Researcher: The target is a bacterial ester cyclase, or possibly one domain of it: MKSNKEIVIDYSKAVWGDRNLSVIDQLVAQDAKIHSPFNTVQGSETMRGIVEKWLAAFPDLAITWEEFIAEGSRVVSRWSAIGTHLGGFFDTKPTYREVRYSGVTIYHLEKGKIVDYRALVDMHAILSQLEEYDSIESALES

The starting design is a 92-residue minibinder: GAQEAVDRLVRRAGRRARRNPRNASEILRRALRKIQRYIRRAMRRVRRGDDDDDDEDEDEDERLFRGFTRDELRAAWEGAAVLVPKLIIKVQ

Predicted complex (target, then binder):
């Protein structure tokens, strides 16, 4: 039987690395509580829907898994990400700019399934980089 | 046009990436950053109306973006940002 840490590592690499979203159906409980920037702003979202929104905005998104920490039924991943802004992202049009950001995700597992998922993403870093692009374009116009 | 310059540079980066699969994504991301930097500099020259000879220190790749309008250069900027990530996805 895989440990909770191993389950989260495998989930993370399969979904975000391999784009294999079928593991969500296997490893995320049907009634799991999902918390992300999209849930906080845009209402209730499924885990698959959230992943699809990130990948639609940043199709080349690549995540570096910096560390995993496990204690009992909880696993924490700390990660960094890079992607190209090619799709809609909240209220922003595509800027075609590379963004770099980081975050932490906290998982709660029961019987080998994710029952609670909470992603704490550095949204300020993303949005600041998109605003910086607009300022550079304005300066080039002057 | 300017997209042809982008296509040329991207094909070269793609060949480098294939020769170094371990670093392929980083090679492609560096290429995109460089292409976008060349285009930004070219857009500045067009806005100034500048036929400036001090561009003689410009490398050969940057010179590929001379002689285009600002609109052509912006389209090339966006085209590079669409094209290169498609390659990055394939190597990830």
């Amino acid at each position: 039987m895989k440990s909770n840490k191993e389950i989260v590592i495998d989930y993370s690499k399969a979904v975000w690395g391999d784009r294999n979203l079928s593991v969500i159906d296997q490893l995320v409980a049907q009634d799991a509580k999902i918390h992300s920037p999209f849930n906080t702003v845009q209402g209730s979202e499924t885990m698959r829907g959230i992943v699809e929104k990130w990948l639609a905005a940043f199709p080349d998104l690549a995540i570096t898994w910096e560390e995993f920490i496990a204690e009992g039924s909880r696993v924490v991943s700390r990660w960094s990400a890079i992607g190209t802004h090619l799709g809609g992202f909240f209220d922003t049009k595509p800027t075609y700019r590379e963004v770099r950001y980081s975050g932490v995700t906290i998982y709660h597992l029961e019987k080998g399934k994710i029952v609670d998922y909470r992603a704490l993403v550095d949204m300020h870093a993303i949005l600041s980089q998109l605003e910086e692009y607009d300022s550079i374009e304005s300066a080039l116009e002057s | 046009g300017a997209q042809e310059a982008v296509d040329r540079l991207v094909r070269r980066a793609g060949r480098r990436a294939r020769r170094n699969p371990r670093n392929a994504s980083e090679i492609l991301r560096r290429a995109l950053r460089k292409i976008q930097r060349y285009i930004r500099r070219a857009m500045r020259r067009v806005r100034r109306g500048d036929d400036d000879d001090d561009d003689e220190d410009e490398d050969e790749d940057e010179r590929l973006f001379r002689g285009f309008t600002r609109d052509e250069l912006r389209a090339a900027w966006e085209g590079a940002a669409v094209l290169v990530p498609k390659l990055i996805i394939k190597v990830q």

Where does it sit?

Modeller: Every structure and binding effect here is predicted, and none is measured. The binder lays helices 2 and 4 across a surface running from the target's Pro59 and Asp60 loop, past Tyr96, to a helix bearing Glu137, Leu140 and Glu141. The site mixes acidic groups with hydrophobic side chains. Each variant is made from the best design so far, the incumbent, and compared with it.

Researcher: What does R74H/I88Q/Q92W do?

Modeller: Predicted binding is greatly reduced. In the incumbent, binder Arg74 forms salt bridges with target Glu137 and Glu141, Ile88 rests against target Asp60, and the terminal Gln92 grazes that region. Histidine is shorter than arginine and mostly neutral, so lost charge pairing may contribute, but the variant has no reliable placement in which to check.

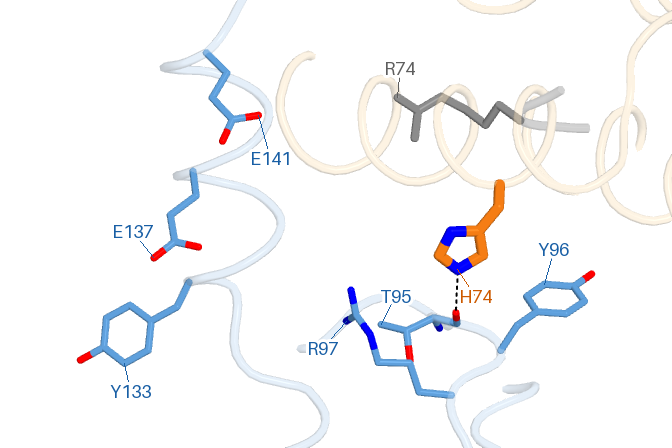
R74H is shown near target Tyr133, Glu137 and Glu141, with the old side chain gray, the new one orange and target residues blue. These views use one predicted model apiece and draw its polar contacts as dashes; a bond that most other predictions lack is treated as absent in the text.

Researcher: And A81L/P85A/I89L, all in helix 4?

Modeller: This is expected to be a much weaker binder. Ala81 originally lies against the target's Tyr96, Pro85 against its Asp60, Thr84 and Leu86, and Ile89 against its Pro59 and Asp60. The replacements remain nonpolar, which suggests that shape matters along this face, though their own contacts are uncertain.

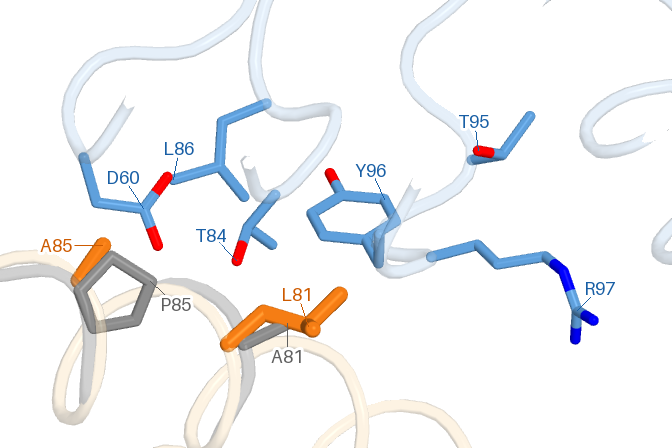
A81L and P85A are overlaid on the incumbent's pose beside target Asp60, Thr84, Leu86 and Tyr96.

Researcher: What about R74N alone?

Modeller: Predicted binding is reduced. The salt bridges to target Glu137 and Glu141 disappear, and Asn74 finds no lasting partner. Binder Arg44 also loses touch with target Leu140. A short, neutral amide probably cannot replace arginine's reach and charge beside this acidic helix.

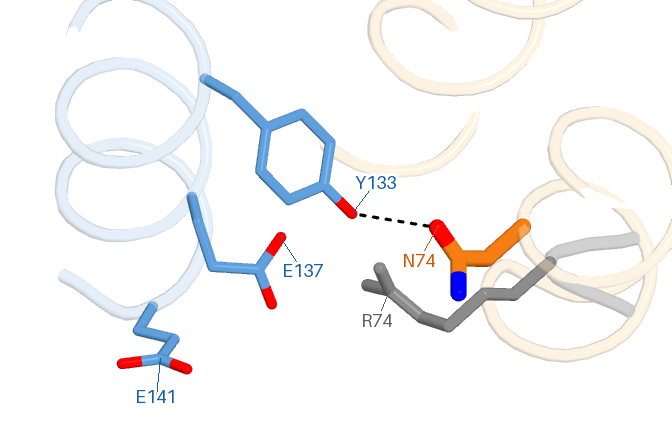
R74N is shown with target Tyr133, Glu137 and Glu141.

Researcher: How does R33H/R40M/A81Y fare?

Modeller: Predicted binding falls sharply. In the incumbent, Arg33 pairs with target Glu98, Arg40 leans on target Leu140, and Ala81 meets target Tyr96. A tyrosine might crowd the space that alanine's methyl group occupies, but no dependable complex emerges, and any of the mutations could contribute.

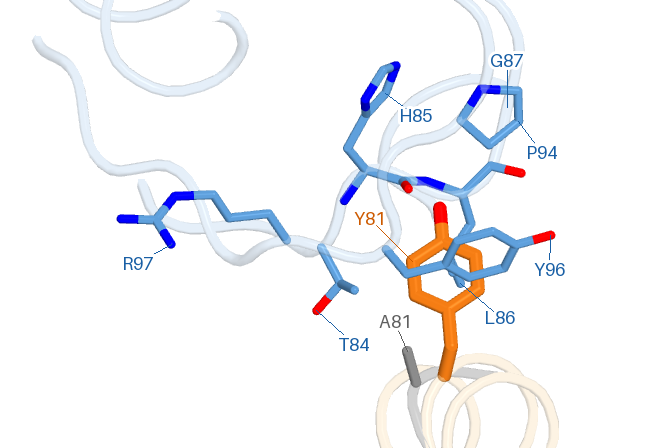
A81Y is overlaid on the incumbent's pose near target Thr84, Leu86 and Tyr96.

Researcher: What happens with R74L/E78I/I89K?

Modeller: A far weaker binder is expected. Leucine cannot reproduce Arg74's salt bridges, isoleucine puts a branched side chain where Glu78 meets target Tyr96, and lysine brings charge to Ile89's contact with target Pro59 and Asp60. The new arrangement is unresolved, although R74N suggests that position 74 accounts for part of the loss.

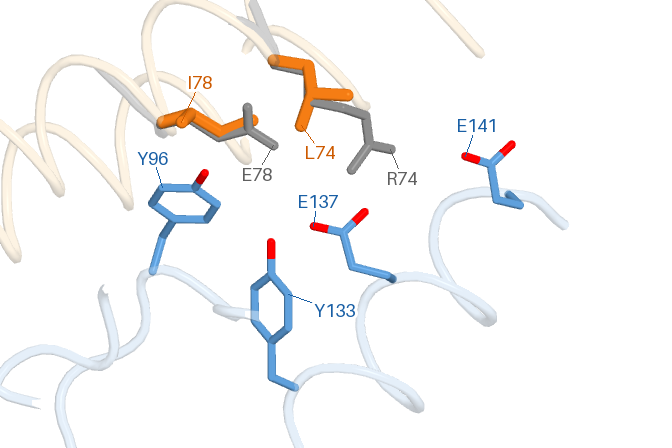
R74L and E78I are overlaid on the incumbent's pose with target Tyr96, Glu137 and Glu141.

Researcher: And T69S/R70E/W77P?

Modeller: Predicted binding is strongly reduced. Beforehand, the binder's loop residue Thr69 has no stable partner, Arg70 brushes target Glu141, and Trp77 packs against and hydrogen-bonds to target Tyr133. The variant cannot be placed with confidence. Proline may distort helix 4 as well as removing the aromatic ring, while Glu70 could repel the target's glutamates.

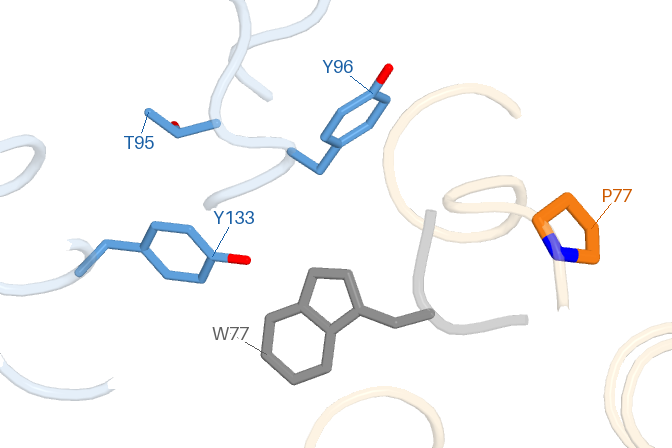
W77P is overlaid on the incumbent's pose beside target Thr95, Tyr96 and Tyr133.

Researcher: What comes of R29H/R33M/R70N?

Modeller: It is predicted to bind much more weakly. Arg29, in binder helix 2, normally engages target Asp60 through a salt bridge and a backbone hydrogen bond, while lying against target Ile82. Arg33 and Arg70 also face acidic target residues. Removing these positive charges plausibly spoils the electrostatic match, but the new contacts are undetermined.

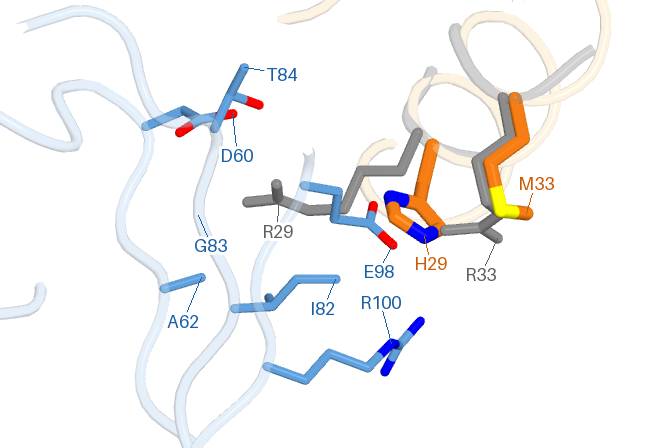
R29H and R33M are overlaid on the incumbent's pose near target Asp60, Ile82, Glu98 and Arg100.

Researcher: How about L32N/E78V/A81Q?

Modeller: Predicted binding is reduced. Leu32 skims target Thr84, whereas Asn32 has no steady contact. Val78 and Gln81 keep their predecessors' packing against target Tyr96, with the valine also reaching target Ile136 and the glutamine hydrogen-bonding to the Tyr96 backbone. Binder Arg74 and Trp77 gain packing too. However, Gln36 loses its hydrogen bond to that same backbone, Arg44 leaves target Leu140, and Arg74 loses its salt bridge to target Glu141. Those losses may outweigh the gains.

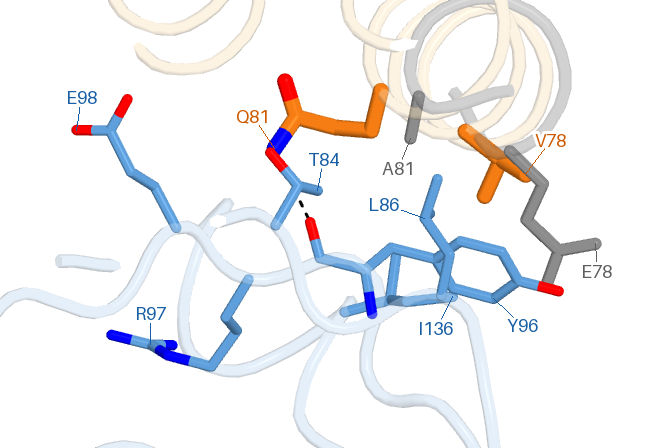
A81Q and E78V are shown with target Tyr96, Arg97 and Ile136.

Researcher: What does R12D/R40Q/W77F do?

Modeller: Predicted binding is greatly improved, and this becomes the incumbent. Position 40 trades packing against target Leu140 for a hydrogen bond to target Arg97. Phe77 settles against target Tyr96 and Arg97, replacing tryptophan's interactions with Tyr133. A neutral amide may suit the positive Arg97 better than another arginine does, and the smaller ring may fit that loop more closely. The gain comes despite binder Arg44 leaving target Leu140 and binder Val82 leaving target Tyr96. Position 12, in helix 1, makes no steady contact before or after. All three mutations carry forward, with their individual shares unknown.

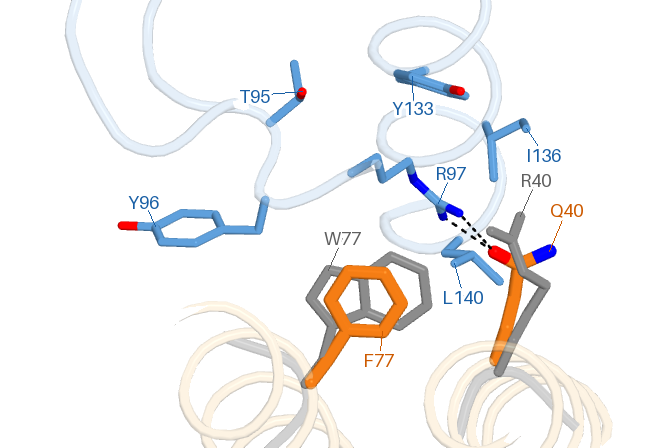
W77F and R40Q are shown with target Tyr96, Arg97, Tyr133 and Leu140.

Researcher: And P85T on that background?

Modeller: A stronger binder is expected, so P85T joins the incumbent. Threonine keeps proline's contacts with target Asp60 and Leu86 but drops Thr84, while binder Arg44 returns to target Leu140. Threonine has the backbone NH that proline lacks, so helix 4 may sit more comfortably, although the local contacts alone do not explain the gain.

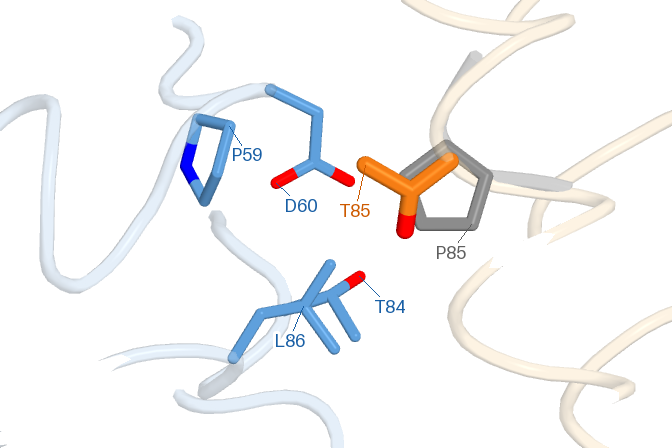
P85T is shown with target Pro59, Asp60, Thr84 and Leu86.

Researcher: What is the result of R33M/R74K/I89K?

Modeller: Predicted binding is greatly reduced. Met33 only grazes target Glu98, where arginine forms a salt bridge. Lys74 preserves the bridges to target Glu137 and Glu141, and Lys89 still lies against target Pro59 and Asp60. The lost bridge is the visible change, but putting a charge in isoleucine's packing position could also be costly.

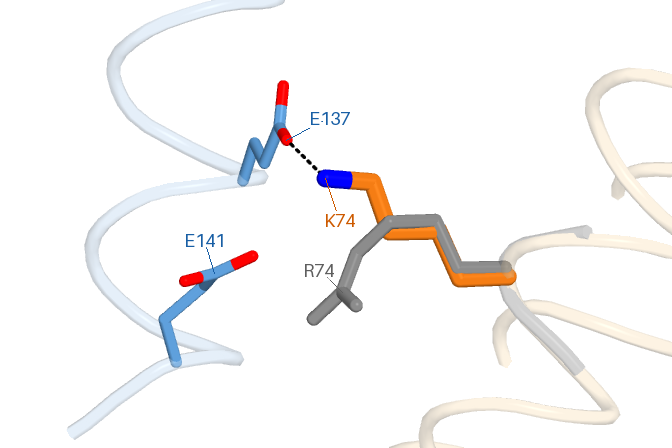
R74K is shown with target Glu137 and Glu141.

Researcher: How does L32N/R33P/I88L compare?

Modeller: It is expected to be a much weaker binder. The mutations affect Leu32's light touch on target Thr84, Arg33's pairing with target Glu98 and Ile88's packing against target Asp60. No trustworthy pose shows what replaces them. Proline within helix 2 is a plausible cause, since it interrupts helical hydrogen bonding.

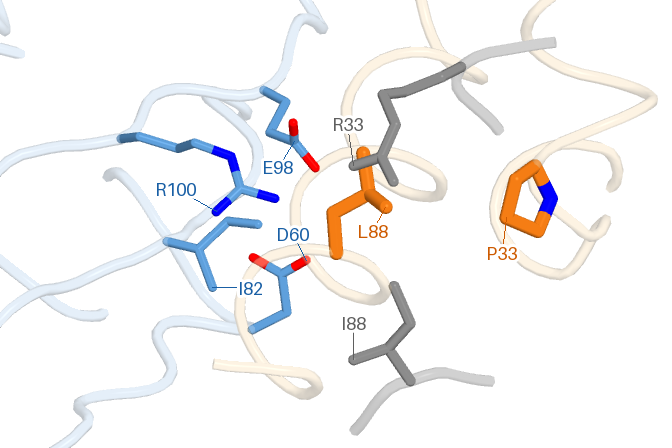
R33P and I88L are overlaid on the incumbent's pose near target Asp60, Ile82 and Glu98.

Researcher: What about Q40R/F77W/T85P, which restores those starting residues?

Modeller: Predicted binding drops steeply. Arg40 has no stable partner in place of glutamine's hydrogen bond to target Arg97, and Trp77 merely brushes the loop that phenylalanine packs against. Pro85 regains target Thr84, but binder Arg44 loses target Leu140, and binder Gln92 loses a hydrogen bond to the target's Asp60 backbone. Only R12D remains, so it appears insufficient by itself to explain the incumbent's advantage.

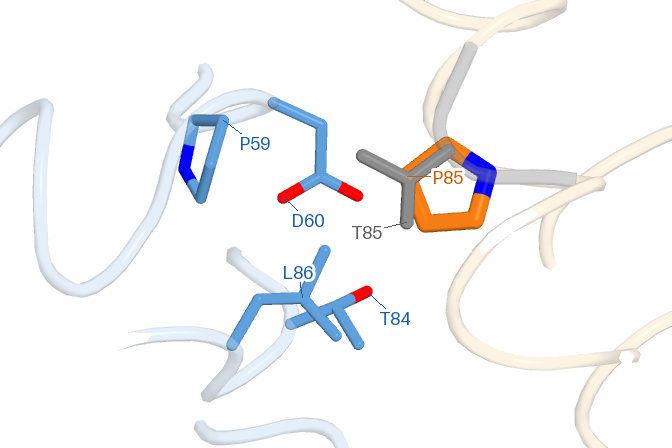
T85P is shown with target Pro59, Asp60, Thr84 and Leu86.

Researcher: And R33A alone?

Modeller: Predicted binding is essentially unchanged, and the incumbent stays. Alanine gives up the salt bridge to target Glu98, but also removes a positive charge close to target Arg100. These effects may cancel, and binder Arg47 gains a hydrogen bond to the backbone of target Ser142. The bridge therefore looks dispensable, making its loss a poor explanation for R33M/R74K/I89K.

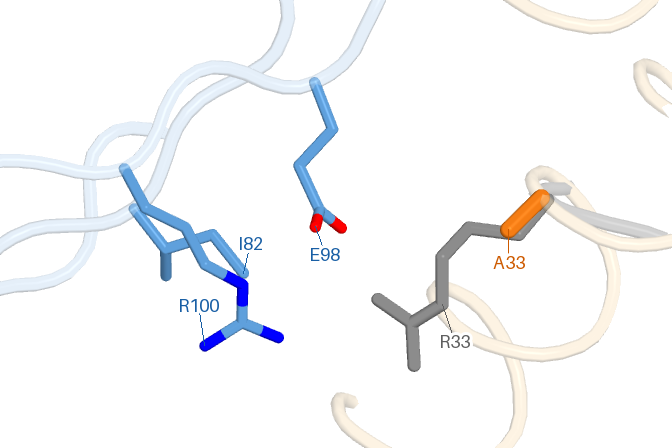
R33A is shown with target Ile82, Glu98 and Arg100.

Researcher: What happens with R33M/E78V/I89H?

Modeller: This gives a large reduction in predicted binding. Met33 again trades the salt bridge for a glancing contact with target Glu98, and Val78 maintains packing against target Tyr96. His89 only skims target Arg19 and Pro59, losing isoleucine's fit against Pro59 and Asp60. Given the tolerance of R33A, position 89 is a reasonable suspect, though methionine and valine may carry costs of their own.

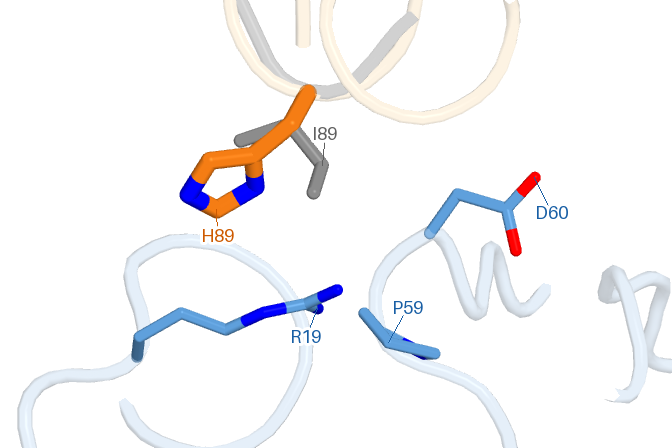
I89H is shown with target Arg19, Pro59 and Asp60.

Researcher: How does R29W fare?

Modeller: Predicted binding is greatly reduced. Tryptophan cannot recreate arginine's salt bridge to target Asp60, and its bulky ring may also disrupt the backbone hydrogen bond there and the packing against target Ile82. This mutation alone leaves the binder without a reliable position, suggesting that Arg29 is an anchor.

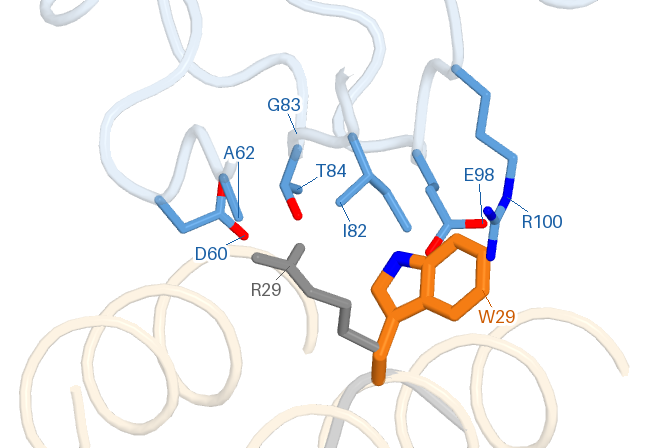
R29W is overlaid on the incumbent's pose beside target Asp60, Ile82 and Thr84.

Researcher: Which design is best overall?

Modeller: R12D/R40Q/W77F/P85T, expected to be a far stronger binder than the starting design, with a confidently modelled interface: GAQEAVDRLVRDAGRRARRNPRNASEILRRALRKIQRYIQRAMRRVRRGDDDDDDEDEDEDERLFRGFTRDELRAAFEGAAVLVTKLIIKVQ

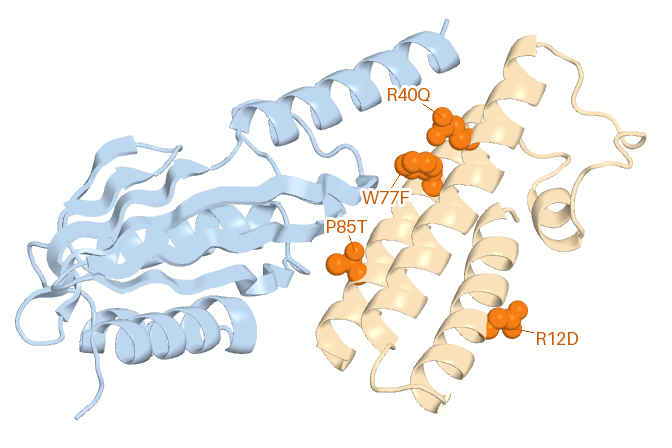
The final complex is shown with the target pale blue, the binder pale orange and the R12D/R40Q/W77F/P85T side chains as orange spheres.

Researcher: What does this target want from a binder?

Modeller: The predictions favor long, positive side chains at the acidic ends of the site: Arg29 against target Asp60, and Arg74 against target Glu137 and Glu141. Single mutations support both choices, as they do threonine over proline at 85, whereas position 33 tolerates alanine.

In the middle, they favor neutral Gln40 and aromatic Phe77 against the target's Tyr96 and Arg97 loop, on evidence from combined mutations. The best design also keeps Gln36, Glu78 and a small Ala81 beside target Tyr96, Arg44 and Arg47 against target Leu140, and hydrophobic Ile88 and Ile89 along the target's Asp60 loop.

They disfavor tryptophan at 29 and asparagine at 74. Less certainly, because other mutations accompany them, they argue against proline at 33 or 77, larger residues at 81, and lysine or histidine at 89.